Q: The target is Immunity protein 7 from Micromonosporaceae, and the starting binder is an antibody Fv.

Target: MDREFLIGAAEPDGKPDLAELVRDLTEVLGFELAELPDQEMFHGGDDTGHAWLKPGWRDPDEPYPSHPYQLDIAYPSGPELPYLNGLFDRLHALGRYRLIMLINGDCVRSTHFPCDEW

Starting heavy and light chains: VH: QVQLQQSGPGLVKPSQTLSLTCAISGDSISSSRAYWNWIRQSPSRGLEWLGRIKFRSSGQNDYALSVKSRITINPDTSKNQFSLQLNSVTPEDTAVYYCAREGQGPFEIIDIWGQGTLVTVSS VL: DIQMTQSPSSLSASVGDRVTITCRASQTVDFFLAWYQQKPGKAPKLLIYAASILSSGVPSRFSGSGSGTDFTLTISSLQPEDFATYYCQQNYRGRTFGQGTKVEIK

Folding the sequences together gives this model.
């Protein structure tokens, strides 16, 4: 099961400040995200769950230009939808981001891009 | 369900061009958010990734350094297909060739493979 | 170039045995490690991605573990249909495969 957030700045034409995004994700996820060697990617977590932050698909069509970052979440086992919904709500409440939550590549929640246009 | 069906000749003479085609059913090359890959397998080299394309994204052709000077991967949207051309082949290019879909998912997973085509390069 | 080395190259086991295959990367690949099963005359089939996540439809007797450079595929109770060659593959930087491990069933 693929669990992804597509993340952009709430302001039009804005790319999120990466350092600020990493700090916000650290707070919301509850663990540090560290830059991987020789990669434009951050990773954190433990044996209960992992997250990776990286540049998203390079695609000229919406929603990819307005959501330039991808947060990947991996859990070895167990139900996770309540956790993902909580994460979405906490990130959204910061007021700085536009968010799309994808489950197995399908848009299930979004703040700005209508899922029925996905 | 997504399926990939390969076609092309199984015998190619040295110095000629190897050409294979992969037909896609259950997905669309023109609207799918995927990379379309070619991979080959031989007893001496094992599994070897050759390259990929993303139809809807400019500049998304990635080729393995070992074949970059000889390889071309092209889409054909009217037939929902993509192709492999490998120029100036030698017997070292003898292998089973696979086309494969790499999904948009978080780990760029190759989850759908074609049936494979044995291509022998011999005079 | 990240080299992937599997161990053992081949093994023989009985139905019901626990089988363990290892894969070592020449440098970190984080969790970007997949396991494939290949039967003679067939294309590889994805078993595991992100080191430990089972692909859809893969039996729960298959499991993966590890991170960084050292990874393990485990078959908890070998079945007759598990006779195959198993490959690890990294996609942290480029895409490279291990040389394979052939599992033979008596």
């Amino acid at each position: 099961m693929d669990r992804e957030f597509l993340i952009g700045a709430a302001e039009p034409d804005g790319k999120p400040d990466l350092a600020e995004l990493v700090r916000d994700l650290t707070e919301v996820l509850g663990f540090e995200l560290a830059e991987l060697p020789d990669q434009e990617m951050f990773h954190g977590g433990d044996d209960t769950g992992h997250a990776w932050l990286k540049p998203g698909w390079r695609d000229p069509d919406e929603p990819y230009p307005s959501h330039p970052y991808q947060l990947d979440i991996a859990y070895p086992s167990g139900p996770e939808l309540p956790y993902l919904n909580g994460l979405f709500d906490r990130l959204h409440a910061l007021g700085r981001y536009r968010l799309i939550m994808l489950i197995n590549g399908d848009c299930v929640r979004s703040t700005h891009f209508p899922c029925d246009e996905w | 369900q997504v399926q990939l069906q390969q076609s092309g000749p199984g015998l190619v003479k040295p110095s000629q061009t190897l050409s294979l085609t992969c037909a896609i059913s259950g997905d669309s090359i023109s609207s799918s958010r995927a990379y379309w890959n070619w991979i080959r397998q031989s007893p001496s080299r094992g599994l070897e990734w050759l390259g990929r394309i993303k139809f809807r994204s400019s500049g998304q052709n990635d080729y393995a350094l070992s074949v970059k000077s000889r390889i071309t991967i092209n889409p054909d949207t009217s037939k929902n297909q993509f192709s492999l051309q490998l120029n100036s082949v030698t017997p070292e290019d003898t292998a089973v060739y696979y086309c494969a879909r790499e999904g948009q998912g978080p780990f760029e997973i190759i989850d759908i493979w074609g049936q494979g085509t044995l291509v022998t390069v011999s005079s | 170039d990240i080299q992937m080395t599997q161990s053992p190259s081949s093994l023989s086991a009985s139905v019901g045995d626990r089988v363990t295959i290892t894969c070592r990367a020449s440098q970190t690949v984080d969790f970007f490690l997949a396991w494939y099963q290949q039967k003679p005359g067939k294309a590889p089939k994805l078993l595991i991605y992100a080191a430990s996540i089972l692909s859809s439809g893969v039996p729960s007797r298959f499991s993966g573990s590890g991170s960084g450079t050292d990874f393990t595929l485990t078959i908890s109770s070998l079945q007759p249909e598990d006779f195959a060659t198993y490959y690890c593959q990294q996609n942290y930087r480029g895409r490279t495969f291990g040389q394979g491990t052939k599992v033979e069933i008596k």

Structures and binding outcomes alike are computed from modelled interfaces, not measured. Residues are numbered sequentially along each chain. The first mutant is heavy G105L, in CDR-H3. What did the glycine touch, and how does the leucine fare?

A: No contacts can be assigned to G105, because the starting design has no confidently predicted placement on the target. The replacement is computed to be unfavorable, so the starting design remains the working design. L105 has no reliable placement either, so the contacts cannot explain the result.

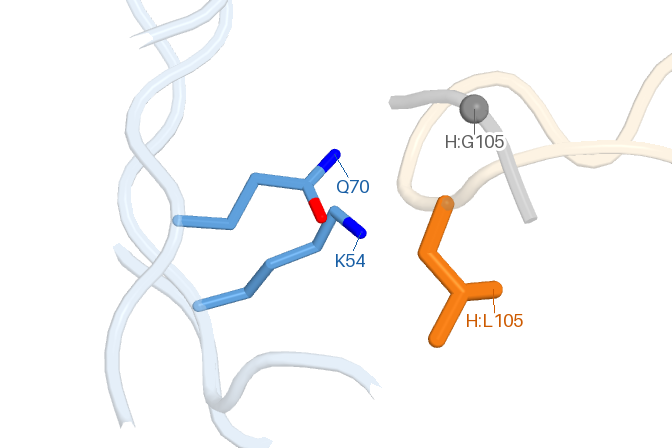
Close-up of heavy G105L, with the old side chain gray, the new one orange and target residues K54 and Q70 blue; the old binder is laid onto the new pose. Throughout, dashed lines are the polar contacts of just the one model drawn; the text goes by what most predictions agree on, which may be fewer bonds.

Q: Next is light D30L, in CDR-L1, which swaps an acid for a greasy side chain. What happens?

A: D30 also starts without a dependable set of contacts. Leucine here is computed to be unfavorable, and the aspartate stays. The new pose is no more trustworthy than the old one, so no contact-based reason can be given.

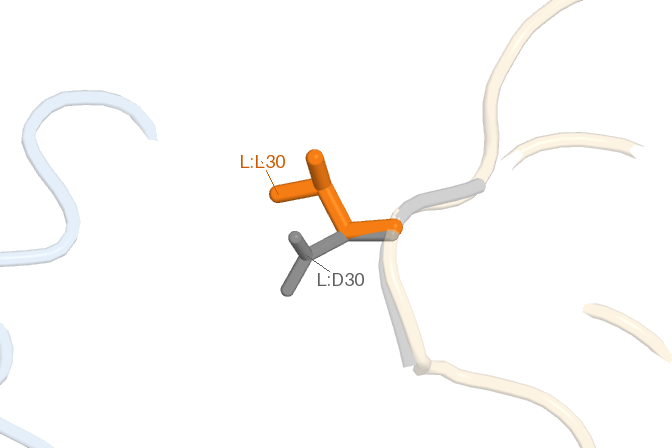
Close-up of light D30L, the old binder laid onto the new pose, with no target residue close enough to be drawn.

Q: Now heavy P106T, one position along from G105 in CDR-H3. Proline's side chain cannot hydrogen-bond; threonine's can. Does that matter?

A: P106 has no reliably modelled contacts beforehand. The replacement is computed to be strongly favorable, and T106 enters the working design. The complex now has a confident predicted pose, in which T106 packs against target W52 and D72 and hydrogen-bonds to D72. A likely reason is that threonine's hydroxyl gives the loop a polar partner for that acid.

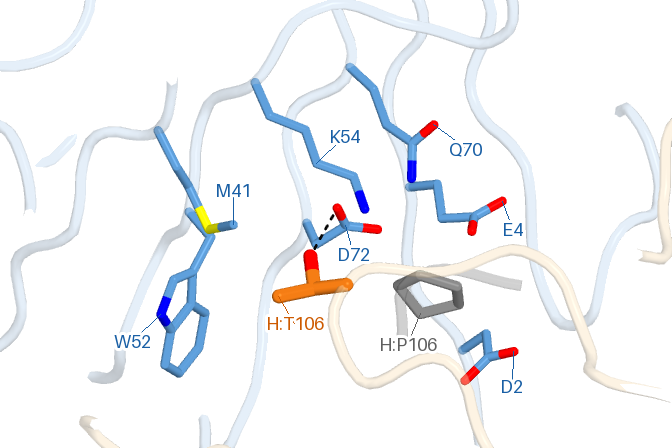
Close-up of heavy P106T, with target residues including W52, K54, Q70 and D72.

Q: With a pose to read, consider light D30Y. What is D30 doing now?

A: It packs against target L36 and H43 and hydrogen-bonds to H43 and W52. Exchanging it for tyrosine is computed to be strongly unfavorable, so D30 is kept. Y30 rests on target L36 and P37 instead, and both hydrogen bonds are gone. Their loss probably costs more than the larger aromatic surface returns. Elsewhere, heavy T106 shifts its packing from target D72 to D2.

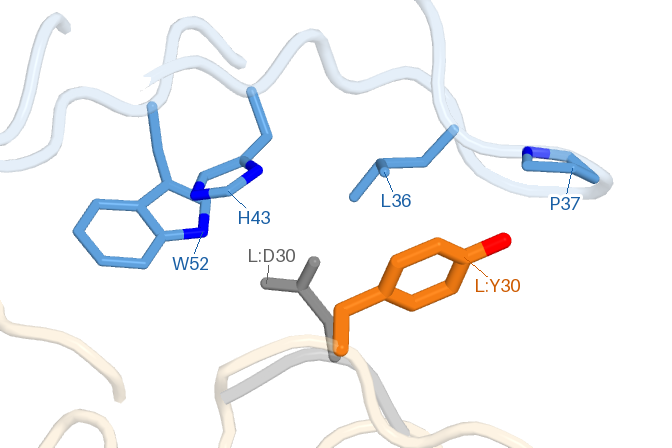
Close-up of light D30Y, with target residues L36, P37, H43 and W52.

Q: The next mutant carries three replacements: heavy S31N in CDR-H1, heavy T106R in CDR-H3 and light Y92T in CDR-L3. What is at stake?

A: S31 makes no steady target contact. T106 has the contacts with target W52 and D72 already described. Y92 packs against target L36 and Q39, its side chain hydrogen-bonds to the backbone of P37, and its own backbone hydrogen-bonds to Q39. Together the three are computed to be strongly unfavorable, and none is adopted. The confident pose disappears, perhaps because two contacting residues change size at once, but the blame cannot be divided among the three.

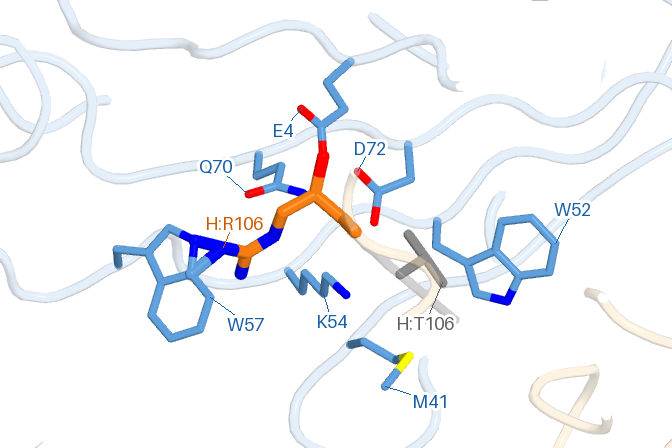
Close-up of heavy T106R, with target residues including W52, K54, Q70 and D72.

Q: Light F32Y adds a single hydroxyl to a CDR-L1 phenylalanine. Is that tolerated?

A: F32 packs against target M41 and W52. The tyrosine is computed to be strongly unfavorable, and the working design keeps F32. The new pose is not confident, so no replacement contacts can be listed. One plausible reading is that the added polar group sits poorly against a largely nonpolar surface.

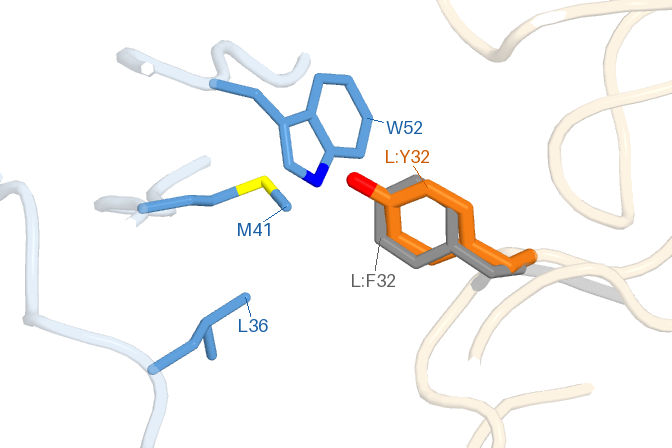
Close-up of light F32Y, with target residues L36, M41 and W52.

Q: What about light T28G, at the edge of CDR-L1?

A: T28 only grazes target P37. Its replacement is computed to be neutral, and the threonine stays in the working design. G28 has no steady contact with the target. That fits a position with little to lose.

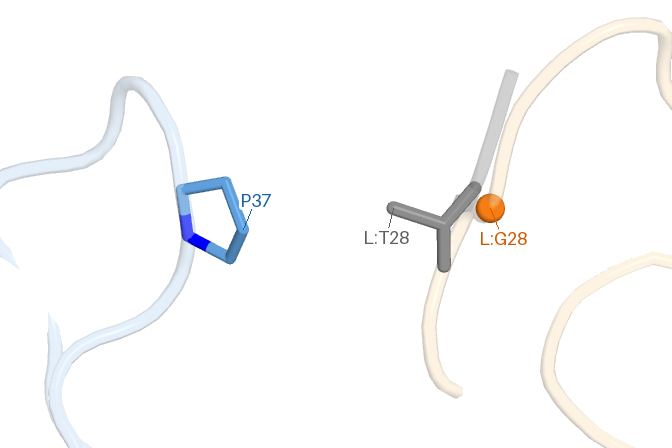
Close-up of light T28G, with target residue P37.

Q: Another triple mutant: heavy K54I in CDR-H2, with heavy G105S and heavy F107P in CDR-H3. What do the old residues touch?

A: K54 lightly touches target W57. G105 is close to target E4, K54, Q70 and D72 without a firm contact, and F107 packs against target W52 and A74. The combination is computed to be favorable, and all three replacements are carried forward. I54 now packs on target W57. S105 packs against target D2 and E4 and hydrogen-bonds to D72, while P107 keeps W52 but loses A74. Heavy R33 also gains a hydrogen bond to target Q70 and packing on L102. The new serine hydroxyl may help beside these polar residues, but the gain belongs to the set, since no mutant separates the three.

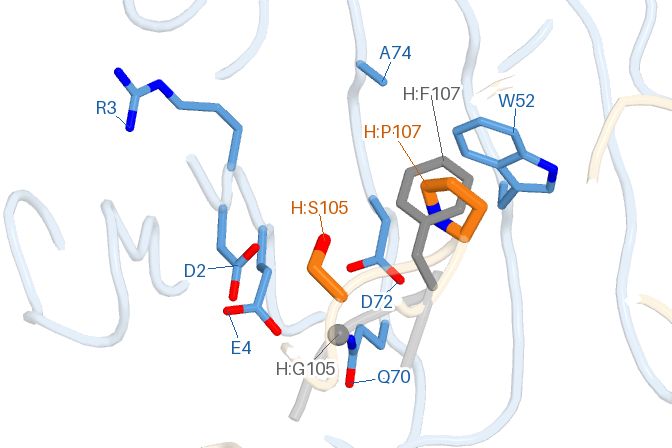
Close-up of heavy G105S and F107P, with target residues including D2, E4, W52, Q70 and D72.

Q: Now three neighbors in CDR-H3 change together: heavy G103P, heavy Q104N and heavy S105E. What does that stretch contribute?

A: G103 lies near target D2 with little contact. Q104 packs on target W57, hydrogen-bonds to Q70, and uses its backbone to hydrogen-bond to K54. S105 has the contacts with target D2, E4 and D72 just described. The triple replacement is computed to be strongly unfavorable, and the working design is unchanged. No confident pose survives. Placing glutamate's negative charge among three target acids is a likely problem, though the other two changes may share the blame.

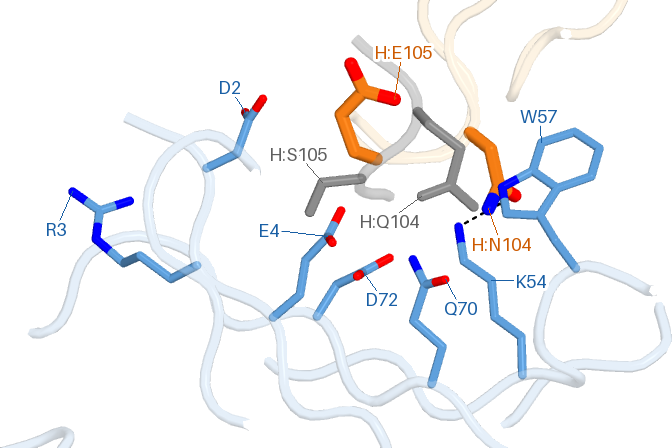
Close-up of heavy Q104N and S105E, with target residues including D2, E4, K54, W57, Q70 and D72.

Q: Heavy R56H, in CDR-H2, trades an arginine for a smaller ring. What does R56 hold?

A: It packs on target W57 and Y64 and forms a salt bridge with D59. Histidine is computed to be neutral here, and R56 remains. H56 still packs on target W57 and hydrogen-bonds to D59, though it loses Y64. Keeping a polar link to D59 probably makes up for the weaker charge interaction.

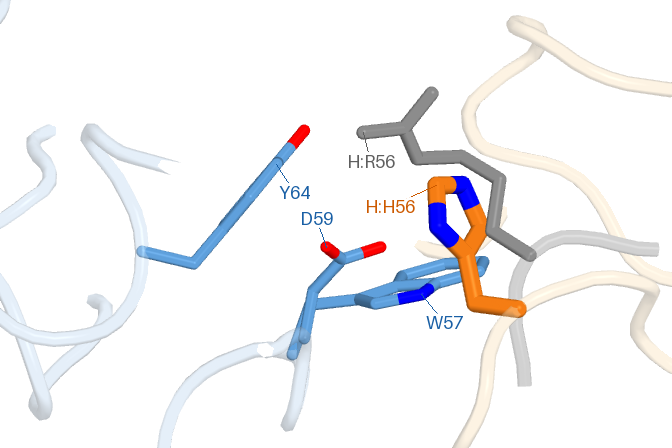
Close-up of heavy R56H, with target residues W57, D59 and Y64.

Q: The next mutant joins heavy R33Q in CDR-H1, heavy S105A in CDR-H3 and light Y92T in CDR-L3. What do these three provide beforehand?

A: R33 forms a salt bridge with target E4, packs on W57 and L102, and hydrogen-bonds to Y64 and Q70. S105 packs on target D2 and E4 and hydrogen-bonds to D72. Y92 packs on target Q39 and has hydrogen bonds to P37 and Q39. The trio is computed to be unfavorable, and none of it is carried forward. Q33 is left packing on target G105, A105 keeps D2 and E4 but not the hydrogen bond, and T92 scarcely meets Q39. Losing arginine's positive charge opposite E4 is a likely contributor, although the individual costs are not separated.

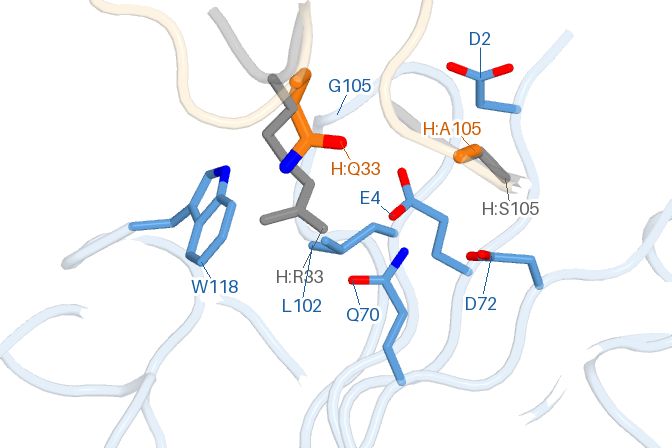
Close-up of heavy R33Q and S105A, with target residues including D2, E4, Q70, D72, L102 and G105.

Q: Light F32Y comes up again, now in the updated working design. Does the new background change the answer?

A: Here F32 packs on target L36 and W52. The replacement is again computed to be strongly unfavorable, and phenylalanine stays. This time Y32 has a visible contact, a hydrogen bond to target W52, but the packing on L36 and W52 is lost. The salt bridge from heavy R56 to target D59 goes too, as does light Y92's hydrogen bond to the P37 backbone. One new polar contact seems a poor exchange for nonpolar packing.

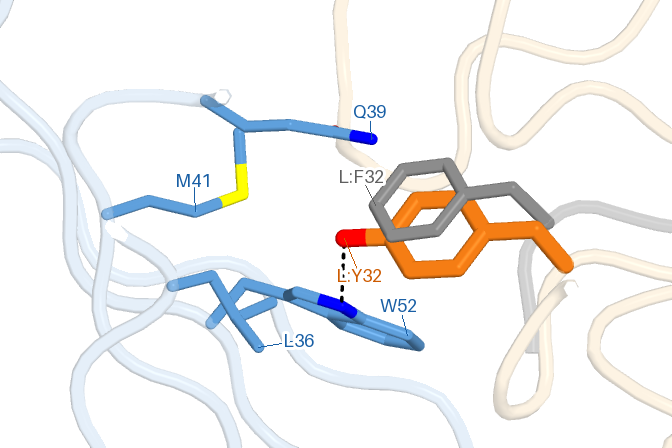
Close-up of light F32Y in the updated working design, with target residues L36, Q39, M41 and W52.

Q: Light I53V, in CDR-L2, removes just one methylene. Is that enough to notice?

A: I53 packs on target A74 and Y75. The shorter valine is computed to be unfavorable, so isoleucine is retained. V53 packs on target P76 instead. The smaller side chain probably fills this patch less well.

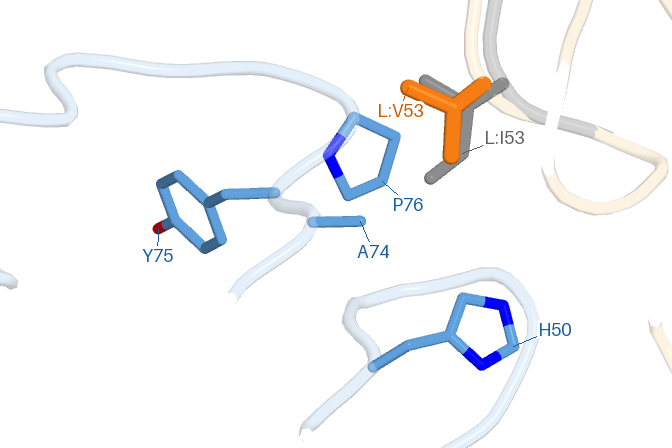
Close-up of light I53V, with target residues H50, A74, Y75 and P76.

Q: Heavy S105D tests an acid at this CDR-H3 position by itself. How does it do?

A: The serine being replaced packs on target D2 and E4 and hydrogen-bonds to D72. Aspartate is computed to be strongly unfavorable, and S105 stays. The confident pose is lost. Repulsion between the new negative charge and those three target acids is the likely reason, and here no other replacement confuses the picture.

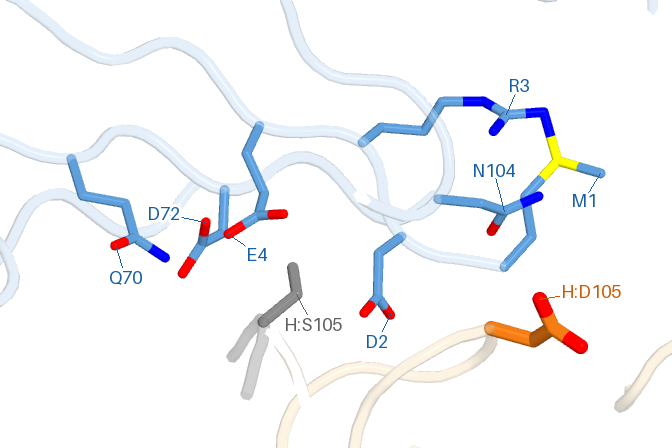
Close-up of heavy S105D, the variant laid onto the earlier design's pose, with target residues including D2, E4, Q70 and D72.

Q: Next come heavy S32G in CDR-H1, with heavy G103A and heavy S105T in CDR-H3. What might they disturb?

A: S32 lightly touches target W57, G103 lightly touches D2, and S105 has its usual contacts with D2, E4 and D72. As a group they are computed to be strongly unfavorable, and the working design does not change. T105 packs only on target D2, while G32 and A103 make no steady contact. Heavy R33 also loses its salt bridge to target E4 and its hydrogen bonds to Y64 and Q70. Those losses probably matter most, but the contacts do not show which replacement causes them.

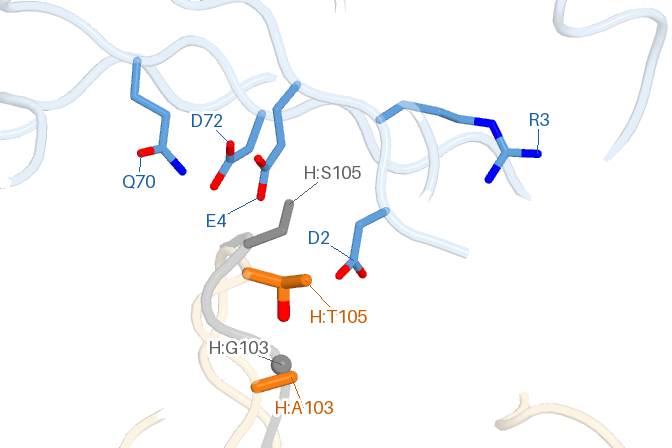
Close-up of heavy G103A and S105T, with target residues D2, R3, E4, Q70 and D72.

Q: Heavy Q104T, in the middle of that loop, shortens the side chain but keeps it polar. What changes?

A: Q104 packs on target W57, hydrogen-bonds to Q70 and makes a backbone hydrogen bond to K54. The threonine is computed to be favorable and joins the working design. T104 keeps W57, hydrogen-bonds to target E4, and makes backbone hydrogen bonds to D2, K54 and Q70. S105 trades its hydrogen bond with target D72 for packing. The compact polar side chain may let the loop sit closer while still satisfying E4.

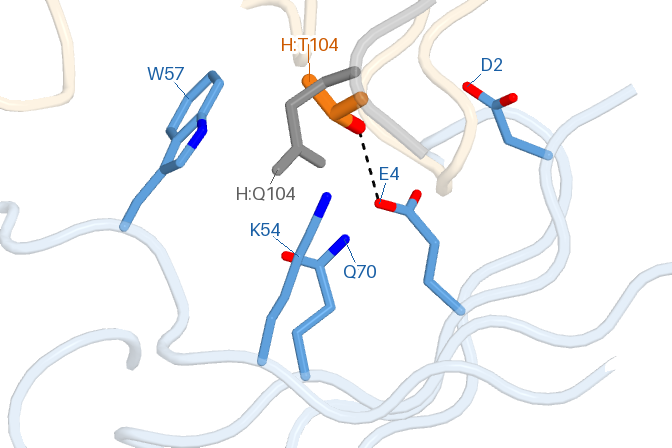
Close-up of heavy Q104T, with target residues D2, E4, K54, W57 and Q70.

Q: Then heavy R56Y in CDR-H2, with light F31Y and light F32I in CDR-L1. What do the originals do?

A: R56 packs on target W57 and forms a salt bridge with D59. F31 packs on target H43 and H50, and F32 on L36, M41 and W52. The combination is computed to be strongly unfavorable, and all three original residues stay. Y56 packs on target R58, Y31 on H43, D46 and H50, and I32 only on H43. Losing the aromatic ring at 32 may be costly, but the mutant does not isolate it.

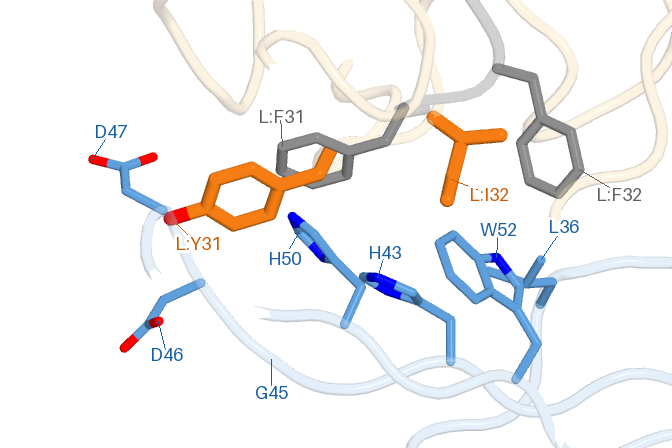
Close-up of light F31Y and F32I, with target residues including L36, H43, D46, H50 and W52.

Q: Which design is best overall, and how does it differ from the start?

A: The best is the working design with heavy K54I+Q104T+G105S+P106T+F107P and an unchanged light chain. It is predicted to bind far better than the start, with a confident modelled interface.

Final heavy and light chains: VH: QVQLQQSGPGLVKPSQTLSLTCAISGDSISSSRAYWNWIRQSPSRGLEWLGRIIFRSSGQNDYALSVKSRITINPDTSKNQFSLQLNSVTPEDTAVYYCAREGTSTPEIIDIWGQGTLVTVSS VL: DIQMTQSPSSLSASVGDRVTITCRASQTVDFFLAWYQQKPGKAPKLLIYAASILSSGVPSRFSGSGSGTDFTLTISSLQPEDFATYYCQQNYRGRTFGQGTKVEIK

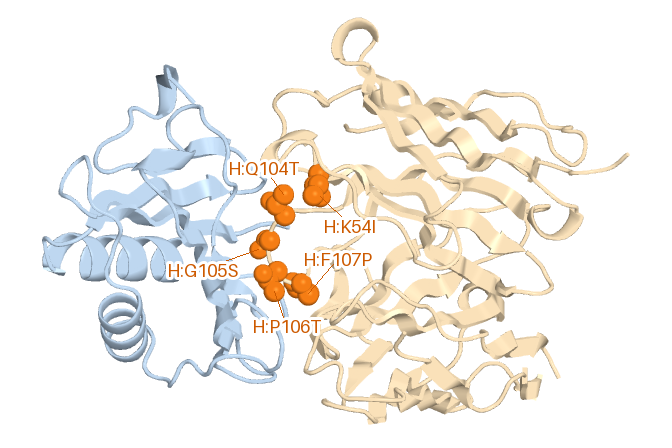
The whole final complex, target pale blue and binder pale orange, with side chains that differ from the start as orange spheres.

Q: So what does this target want from a binder?

A: The predictions favor a compact, polar CDR-H3 against target D2, E4, K54, Q70 and D72. Threonine suits heavy 104 and 106, and serine suits 105. Acids at 105 are best avoided: aspartate fails alone in the predictions, and glutamate fails within a triple. Heavy E108 also forms a salt bridge with target K54.

Heavy R33 supplies positive charge to target E4 and packs on W57, L102, G105 and W118. Keeping it looks wise, though its loss is tested only alongside other changes. Heavy 56 is more forgiving, since histidine is neutral there.

On the light chain, position 32 favors phenylalanine over target L36, M41 and W52; tyrosine is strongly unfavorable in two backgrounds, while isoleucine is tested only in combination. Position 53 favors isoleucine's full bulk against target A74, Y75 and P76. D30 is better kept than changed to leucine or tyrosine. Y92 bridges target P37 and Q39, but the case for it rests on combined mutants. Light T28 matters little.